Changing a nanobody against a viral terminal repeat-encoded protein

Target sequence: MLKMKINQLNNAKKLYETLFAIEFDSTIEEDWTIDNDSLEAKLFLELSDEGKKVYAMSHAKQWANIVMDMEEEEYRSYYGNDLDYILEEM

Starting nanobody, numbered sequentially along the chain: QVQLQESGGGLVQAGGSLRLSCTASGRTVSDYSMGWFRQAPGKEREFVATVQSILGIPDYADSVKGRFTISRDNAKNTVYLQMNSLKPEDTAVYYCAALIGFSSRRVEKYPYWGQGTQVTVSS

This is the structural model for those sequences.
């Protein structure tokens, strides 16, 4: 049931956009550098604005594909009910 | 969900070499940022090396840079840590970890872990 709801076109788009916003929101820049001091994060911050968007979208795409493939137990383990609003706009 | 199994630990003399393996099941290792962390007795788990999912660029702790190499073999769904010029201070339990998204040096960012493999470097 949950996997089918997530795989609906509008819900899949909303999941993708939500995961992107969680990871790469415009307000993240300061908090991002506090919480993620990896070489990857440092190189990401040196990209142009367009380069940042392209790179972050590649990550968000991989992430969304993993989440859409999760069984309900794994999904609930990591997100609980926090993303249920994505599923409610059917 | 991804399950991780480390192997290749053991006892080795200082100056020696060892290769650790982390085999993933349930998911494809190349979809994750993968990392190696270690924990010596009485210390907190610390960053050793990561390899990013998108471009495969490695990142290393300063204490191991030039001595350790992280790599992936996607055909075997396995990540390796080649450890050269080993020192007694490298003695620790080594853990493989996986993370969705950007790689991180921070232990608390990683939701997926193996059970660890012991490396002991004698003088």
């Amino acid at each position: 049931m949950l996997k089918m709801k997530i795989n609906q076109l509008n819900n899949a788009k909303k999941l993708y956009e939500t995961l992107f916003a969680i990871e790469f929101d415009s307000t993240i820049e300061e908090d991002w550098t506090i919480d993620n001091d990896s070489l990857e994060a440092k190189l990401f911050l040196e990209l142009s604005d367009e380069g940042k968007k392209v790179y972050a979208m590649s990550h968000a795409k991989q992430w969304a594909n993993i989440v859409m493939d999760m069984e309900e137990e794994e999904y609930r383990s990591y997100y609980g009910n926090d993303l249920d609003y994505i599923l409610e706009e059917m | 969900q991804v399950q991780l199994q480390e192997s290749g630990g053991g006892l080795v003399q200082a100056g020696g070499s060892l290769r650790l393996s982390c085999t993933a099941s349930g998911r494809t290792v190349s979809d994750y940022s993968m990392g190696w962390f270690r924990q010596a007795p009485g210390k907190e788990r610390e960053f050793v090396a990561t390899v990013q999912s998108i471009l495969g660029i490695p990142d290393y702790a300063d204490s191991v840079k030039g001595r350790f190499t992280i790599s992936r073999d996607n055909a075997k769904n396995t990540v390796y840590l080649q450890m050269n010029s080993l020192k007694p201070e490298d003695t620790a339990v080594y853990y493989c970890a996986a993370l969705i998204g950007f790689s991180s040096r921070r232990v608390e960012k990683y939701p997926y872990w193996g059970q660890g493999t012991q490396v002991t470097v004698s003088s």

All structures and effects on binding described here are a model's predictions, and none was measured.

1. The first variant, D59I, replaced an aspartate in the binder's CDR2 that hydrogen-bonded to the backbone of target Leu39 and lay against that residue. The change was predicted to be strongly deleterious. No reliable pose emerged, perhaps because isoleucine's side chain cannot accept a hydrogen bond. The starting design remained the baseline.

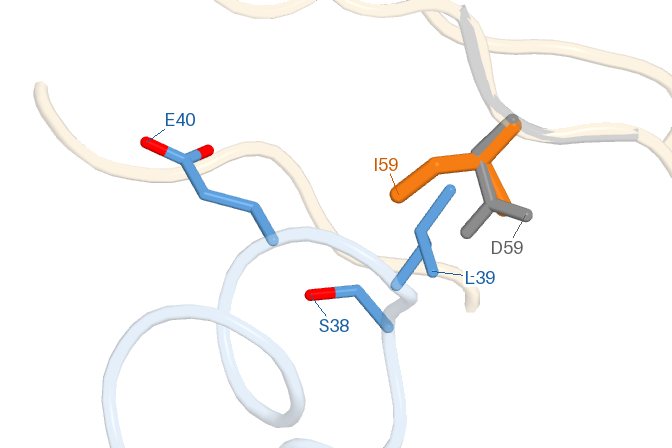
D59I overlaid on the baseline pose near target Ser38, Leu39 and Glu40, with the old side chain gray, the new one orange and target residues blue. Here and below, any dashes link polar atoms that lie close in one sampled model; a bond that most other predictions lack is treated as absent in the text.

2. D59M put a flexible methionine at the same contact with target Leu39. It came out far behind in the prediction. The model again could not place the binder, suggesting that hydrophobic packing was no substitute for the carboxylate.

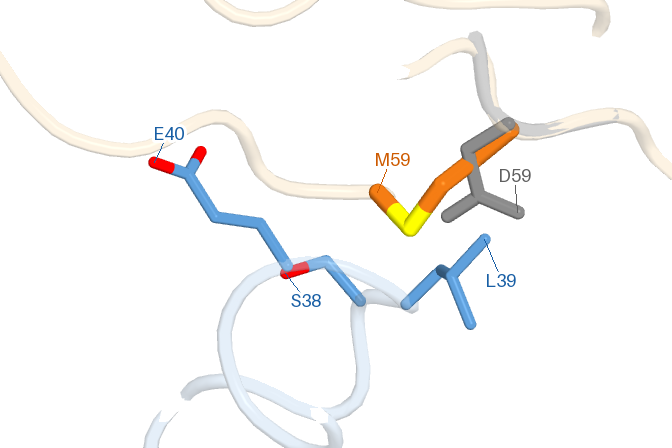
D59M overlaid on the baseline pose beside target Ser38, Leu39 and Glu40.

3. S53G and S103L removed two binder hydroxyls. Ser53 in CDR2 had hydrogen-bonded to target Gln62, while Ser103 in CDR3 had bonded to target Glu40 and, through its backbone, to Asn36, Ser38 and Glu40. The pair was predicted to be highly deleterious and gave no dependable pose. Either lost hydroxyl, or leucine's bulk, could have been responsible.

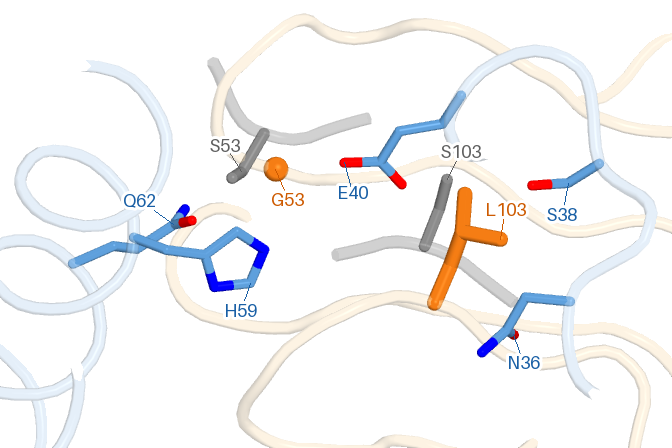
S53G and S103L with target Asn36, Ser38, Glu40, His59 and Gln62.

4. S104I enlarged a CDR3 serine that only grazed target Asp35, Asn36 and Ser38. This variant fell behind in the prediction, and its placement was uncertain. A sizeable, wholly nonpolar side chain may have suited that polar loop poorly.

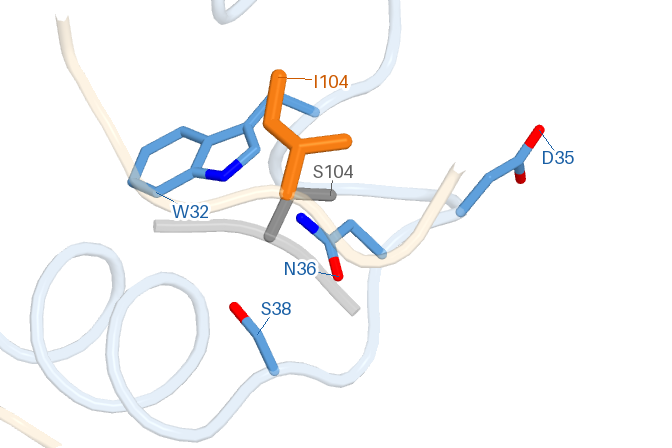
S104I near target Trp32, Asp35, Asn36 and Ser38.

5. I54E and R106F came together. In CDR2, Ile54 had rested on target Tyr55, Ser58, His59 and Gln62; in CDR3, Arg106 had touched target Asp35 and hydrogen-bonded to the backbone of Ile34 and Asp35. The predicted effect was severely deleterious, with no trustworthy pose. Putting a charge into a packed contact and removing arginine's donors were both plausible causes.

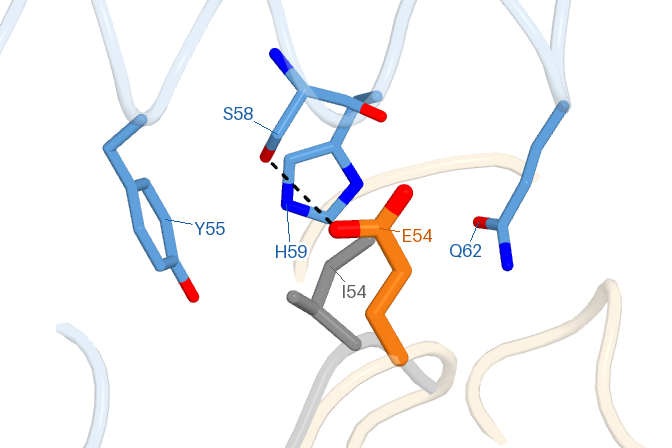
I54E with target Tyr55, Ser58, His59 and Gln62.

6. D31A shortened a CDR1 aspartate that leaned on target Ile66. It was predicted to be deleterious. Alanine kept that contact, while binder Arg27 also reached Ile66 and binder Ile57 reached target Leu39, so the contacts did not explain the decline.

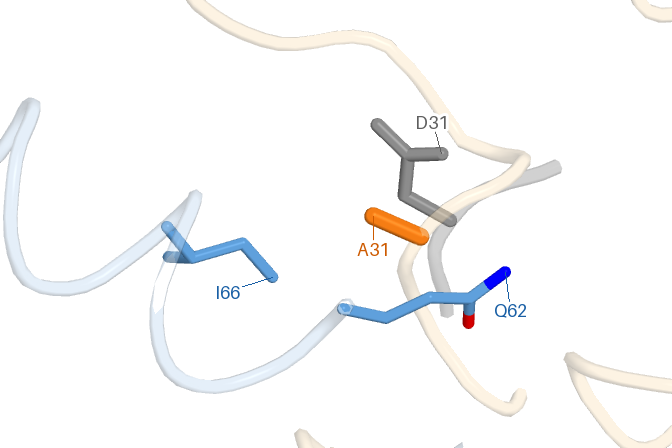
D31A beside target Gln62 and Ile66.

7. F102H and S104T altered CDR3. Phe102 had sat among target Trp32, Glu40, Phe44, Tyr55 and His59, and Ser104 had brushed the target's Asp35–Ser38 loop. The variant came out ahead in the prediction and became the baseline. His102 packed against target Thr27, Trp32 and His59 and hydrogen-bonded to Thr27, Glu40 and His59, whereas Thr104 stayed peripheral. Binder Ile57 gained contact with target Leu39, although some packing on target Ile66 and Tyr78 disappeared. A ring able to hydrogen-bond plausibly suited this partly polar pocket, but neither change was tested alone.

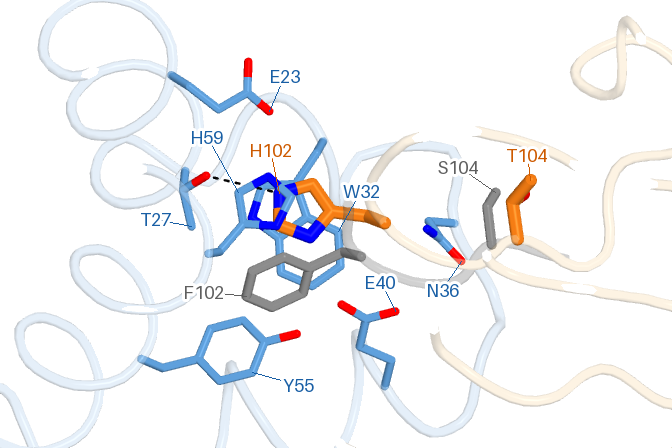
F102H and S104T among target Thr27, Trp32, Asn36, Glu40, Tyr55 and His59.

8. D31E lengthened the binder's aspartate on target Ile66 by one carbon. The prediction put it far behind the new baseline. Glu31 lay against target Gln62 instead, bonding to it through its own backbone. Packing on target Tyr78 returned, but the binder lost the Arg27 salt bridge to Asp69, the Leu55 contact with Tyr55 and the His102 bond to Thr27. The extra length may have shifted the whole fit.

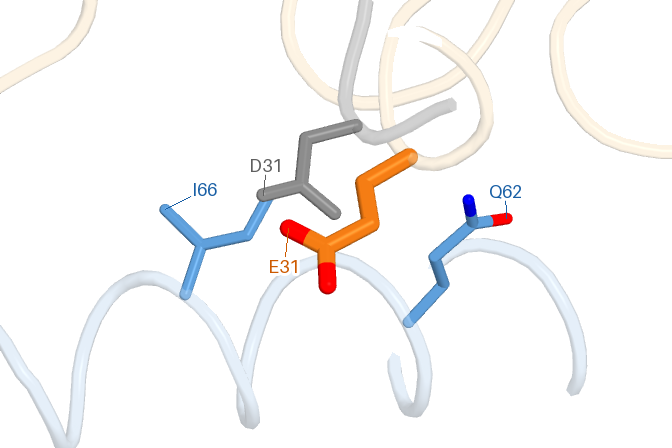
D31E with target Gln62 and Ile66.

9. D59Y and R105L replaced two charged binder residues. Asp59 had touched target Ser38 and Leu39, bonding to the latter's backbone. Arg105 in CDR3 had lain against target Asp37 and Ser38 and bonded to the Asp37 backbone, close to the like-charged Lys42. Together they were predicted to be strongly deleterious, and no convincing pose formed. Losing Asp59 might have been enough, leaving the effect of R105L unknown.

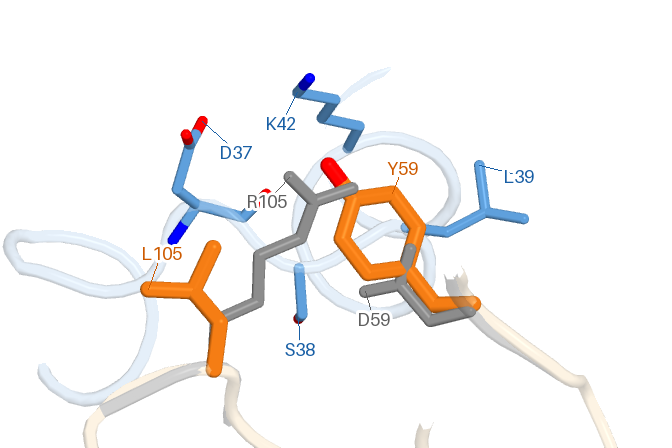
D59Y and R105L overlaid on the baseline pose near target Asp37, Ser38, Leu39 and Lys42.

10. R106Y exchanged the binder's arginine that formed a salt bridge with target Asp35. It finished far behind in the prediction, without a settled pose. Like the earlier phenylalanine, tyrosine lacked the positive charge that this acidic loop probably favored.

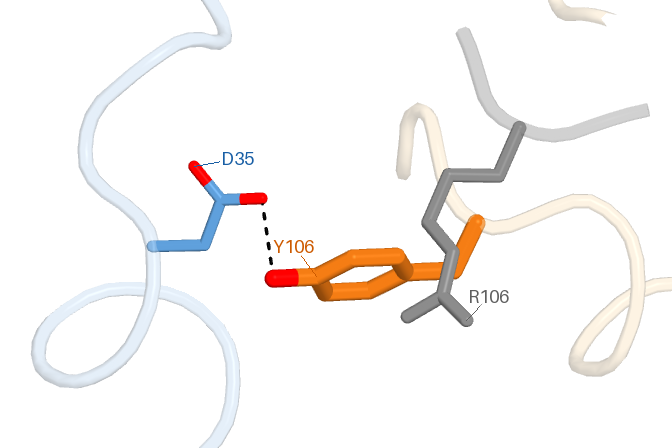
R106Y next to target Asp35.

11. Q52S trimmed a CDR2 glutamine that rested against target Glu40. The change was predicted to be beneficial and was carried into the baseline. Ser52 still touched Glu40. Binder His102 gave up its bond to that residue but now packed against and hydrogen-bonded to target Tyr55. Binder Tyr112 gained packing on target Glu74, while binder Ile100 lost it on Tyr78. The smaller side chain may have given the histidine room to settle.

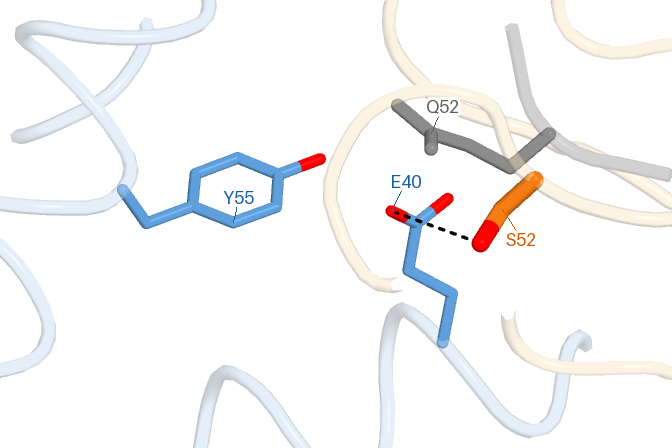
Q52S with target Glu40 and Tyr55.

12. Y32I and P58T changed two marginal binder positions: Tyr32 in CDR1 had skimmed target Ile66, and Pro58 in CDR2 had skimmed target Leu39. The pair came out far behind in the prediction. Ile32 made no steady contact and Thr58 remained marginal. Despite new contacts with target Glu40 and Glu74, binder Asp31 left Ile66 and binder Tyr112 lost its bond to Tyr78. Either original residue may have supported a loop's shape.

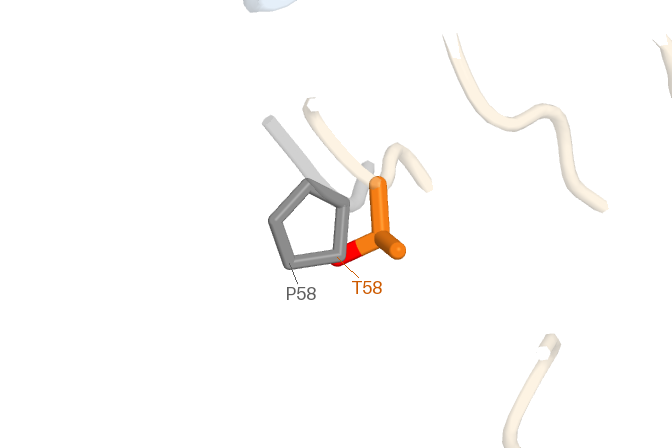
P58T, with no target residue close enough to be drawn.

13. S53R placed a long, charged side chain where the binder's serine had hydrogen-bonded to target Gln62. Its predicted effect was heavily deleterious. Arg53 bonded to both Gln62 and target His59, but binder Ile54 lost its packing on target Tyr55, and binder Tyr112 on Glu74. The added bonds apparently did not repay the disturbance to the neighboring isoleucine.

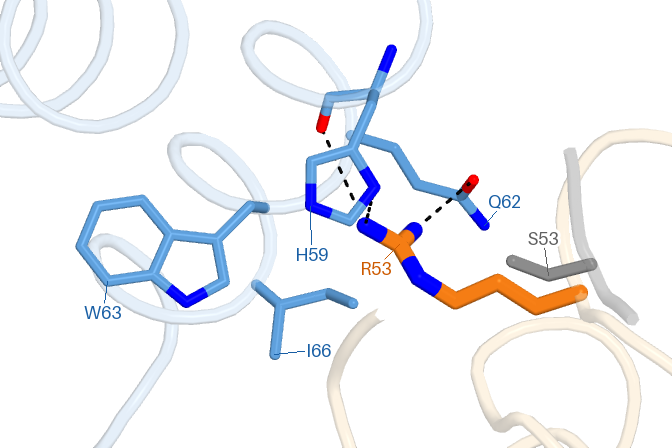
S53R beside target His59, Gln62, Trp63 and Ile66.

14. H102L and T104Y revisited CDR3. His102 had hydrogen-bonded to target Thr27 and Tyr55 while also packing against Trp32 and His59; Thr104 had hardly touched target Asn36 and Ser38. This variant landed far behind in the prediction. Leu102 kept only the Trp32 and His59 contacts, and Tyr104 lay against Asn36. The missing histidine bonds and the tyrosine's bulk could each have contributed.

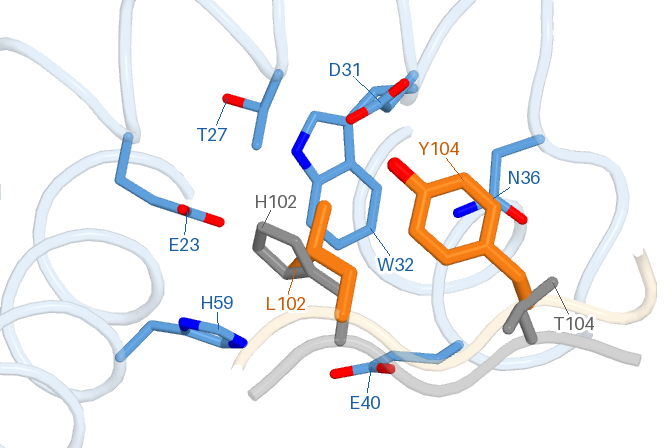
H102L and T104Y among target Thr27, Trp32, Asn36, Glu40 and His59.

15. D59N swapped the binder's carboxylate at the target's Leu39 backbone for an amide of similar size. It was predicted to be strongly deleterious, and the pose was unreliable. Since asparagine can still accept a hydrogen bond, the charge itself probably mattered. Leu39 lies at the start of a helix, where exposed backbone NH groups tend to favor an anion.

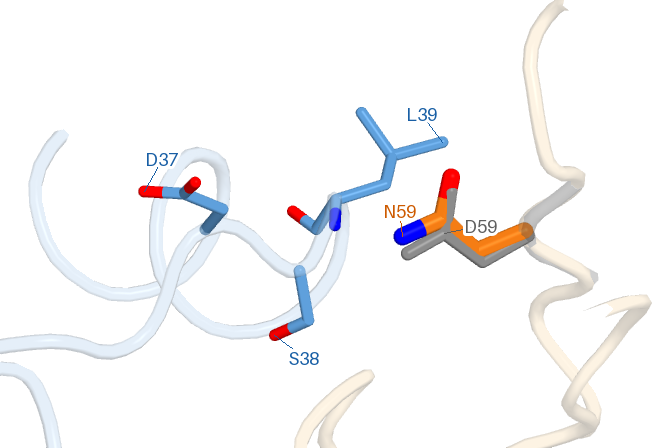
D59N overlaid on the baseline pose near target Asp37, Ser38 and Leu39.

16. S52N enlarged the binder's serine that touched target Glu40. The prediction placed it far behind the baseline. Asn52 added a hydrogen bond to Glu40, while binder Tyr112 lost its packing on target Glu74. Those contacts hardly explained so large a drop, though serine's lead over both amides suggested limited space.

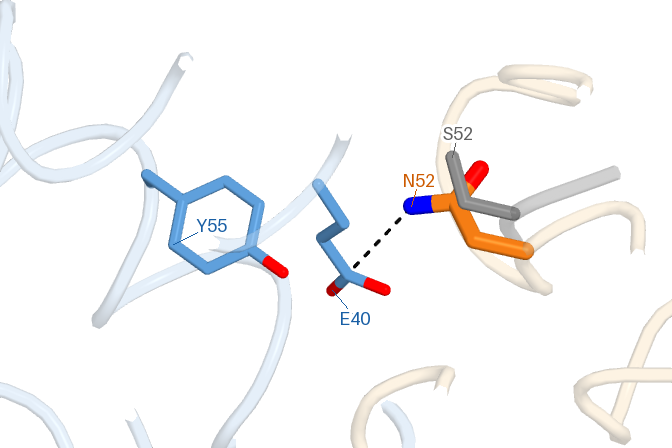
S52N with target Glu40 and Tyr55.

The best design carried Q52S, F102H and S104T. It came out far ahead of the start in the prediction, with a confidently modelled interface.

Final sequence: QVQLQESGGGLVQAGGSLRLSCTASGRTVSDYSMGWFRQAPGKEREFVATVSSILGIPDYADSVKGRFTISRDNAKNTVYLQMNSLKPEDTAVYYCAALIGHSTRRVEKYPYWGQGTQVTVSS

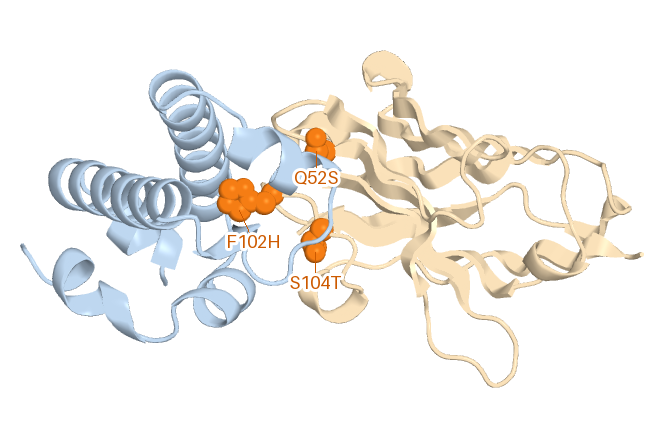
The final complex, with the target pale blue, the binder pale orange and the side chains that differ from the start as orange spheres.

Against this target, the predictions favored a binder with aspartate at 59 for the target's Leu39 backbone, arginine at 106 beside Asp35, and small serines at 52 and 53 facing Glu40 and Gln62. Histidine at 102, introduced together with threonine at 104, suited the pocket of target Thr27, Trp32, Tyr55 and His59. Aspartate at 31, on target Ile66, was preferred to both alanine and glutamate.

Other binder contacts persisted without being tested individually. Ile54, Leu55, Ile57 and Ile100 supplied hydrophobic packing on the target's helices, Ser103 and Arg105 met its Asn36–Glu40 stretch, and Arg27 and Tyr112 held its Glu74.

The predictions argued against removing the charge at binder positions 59 or 106, enlarging 52 or 53, or going bulkier than threonine at 104. They also gave no reason to trust an extra hydrogen bond on its own, since several variants gained one and still fell behind.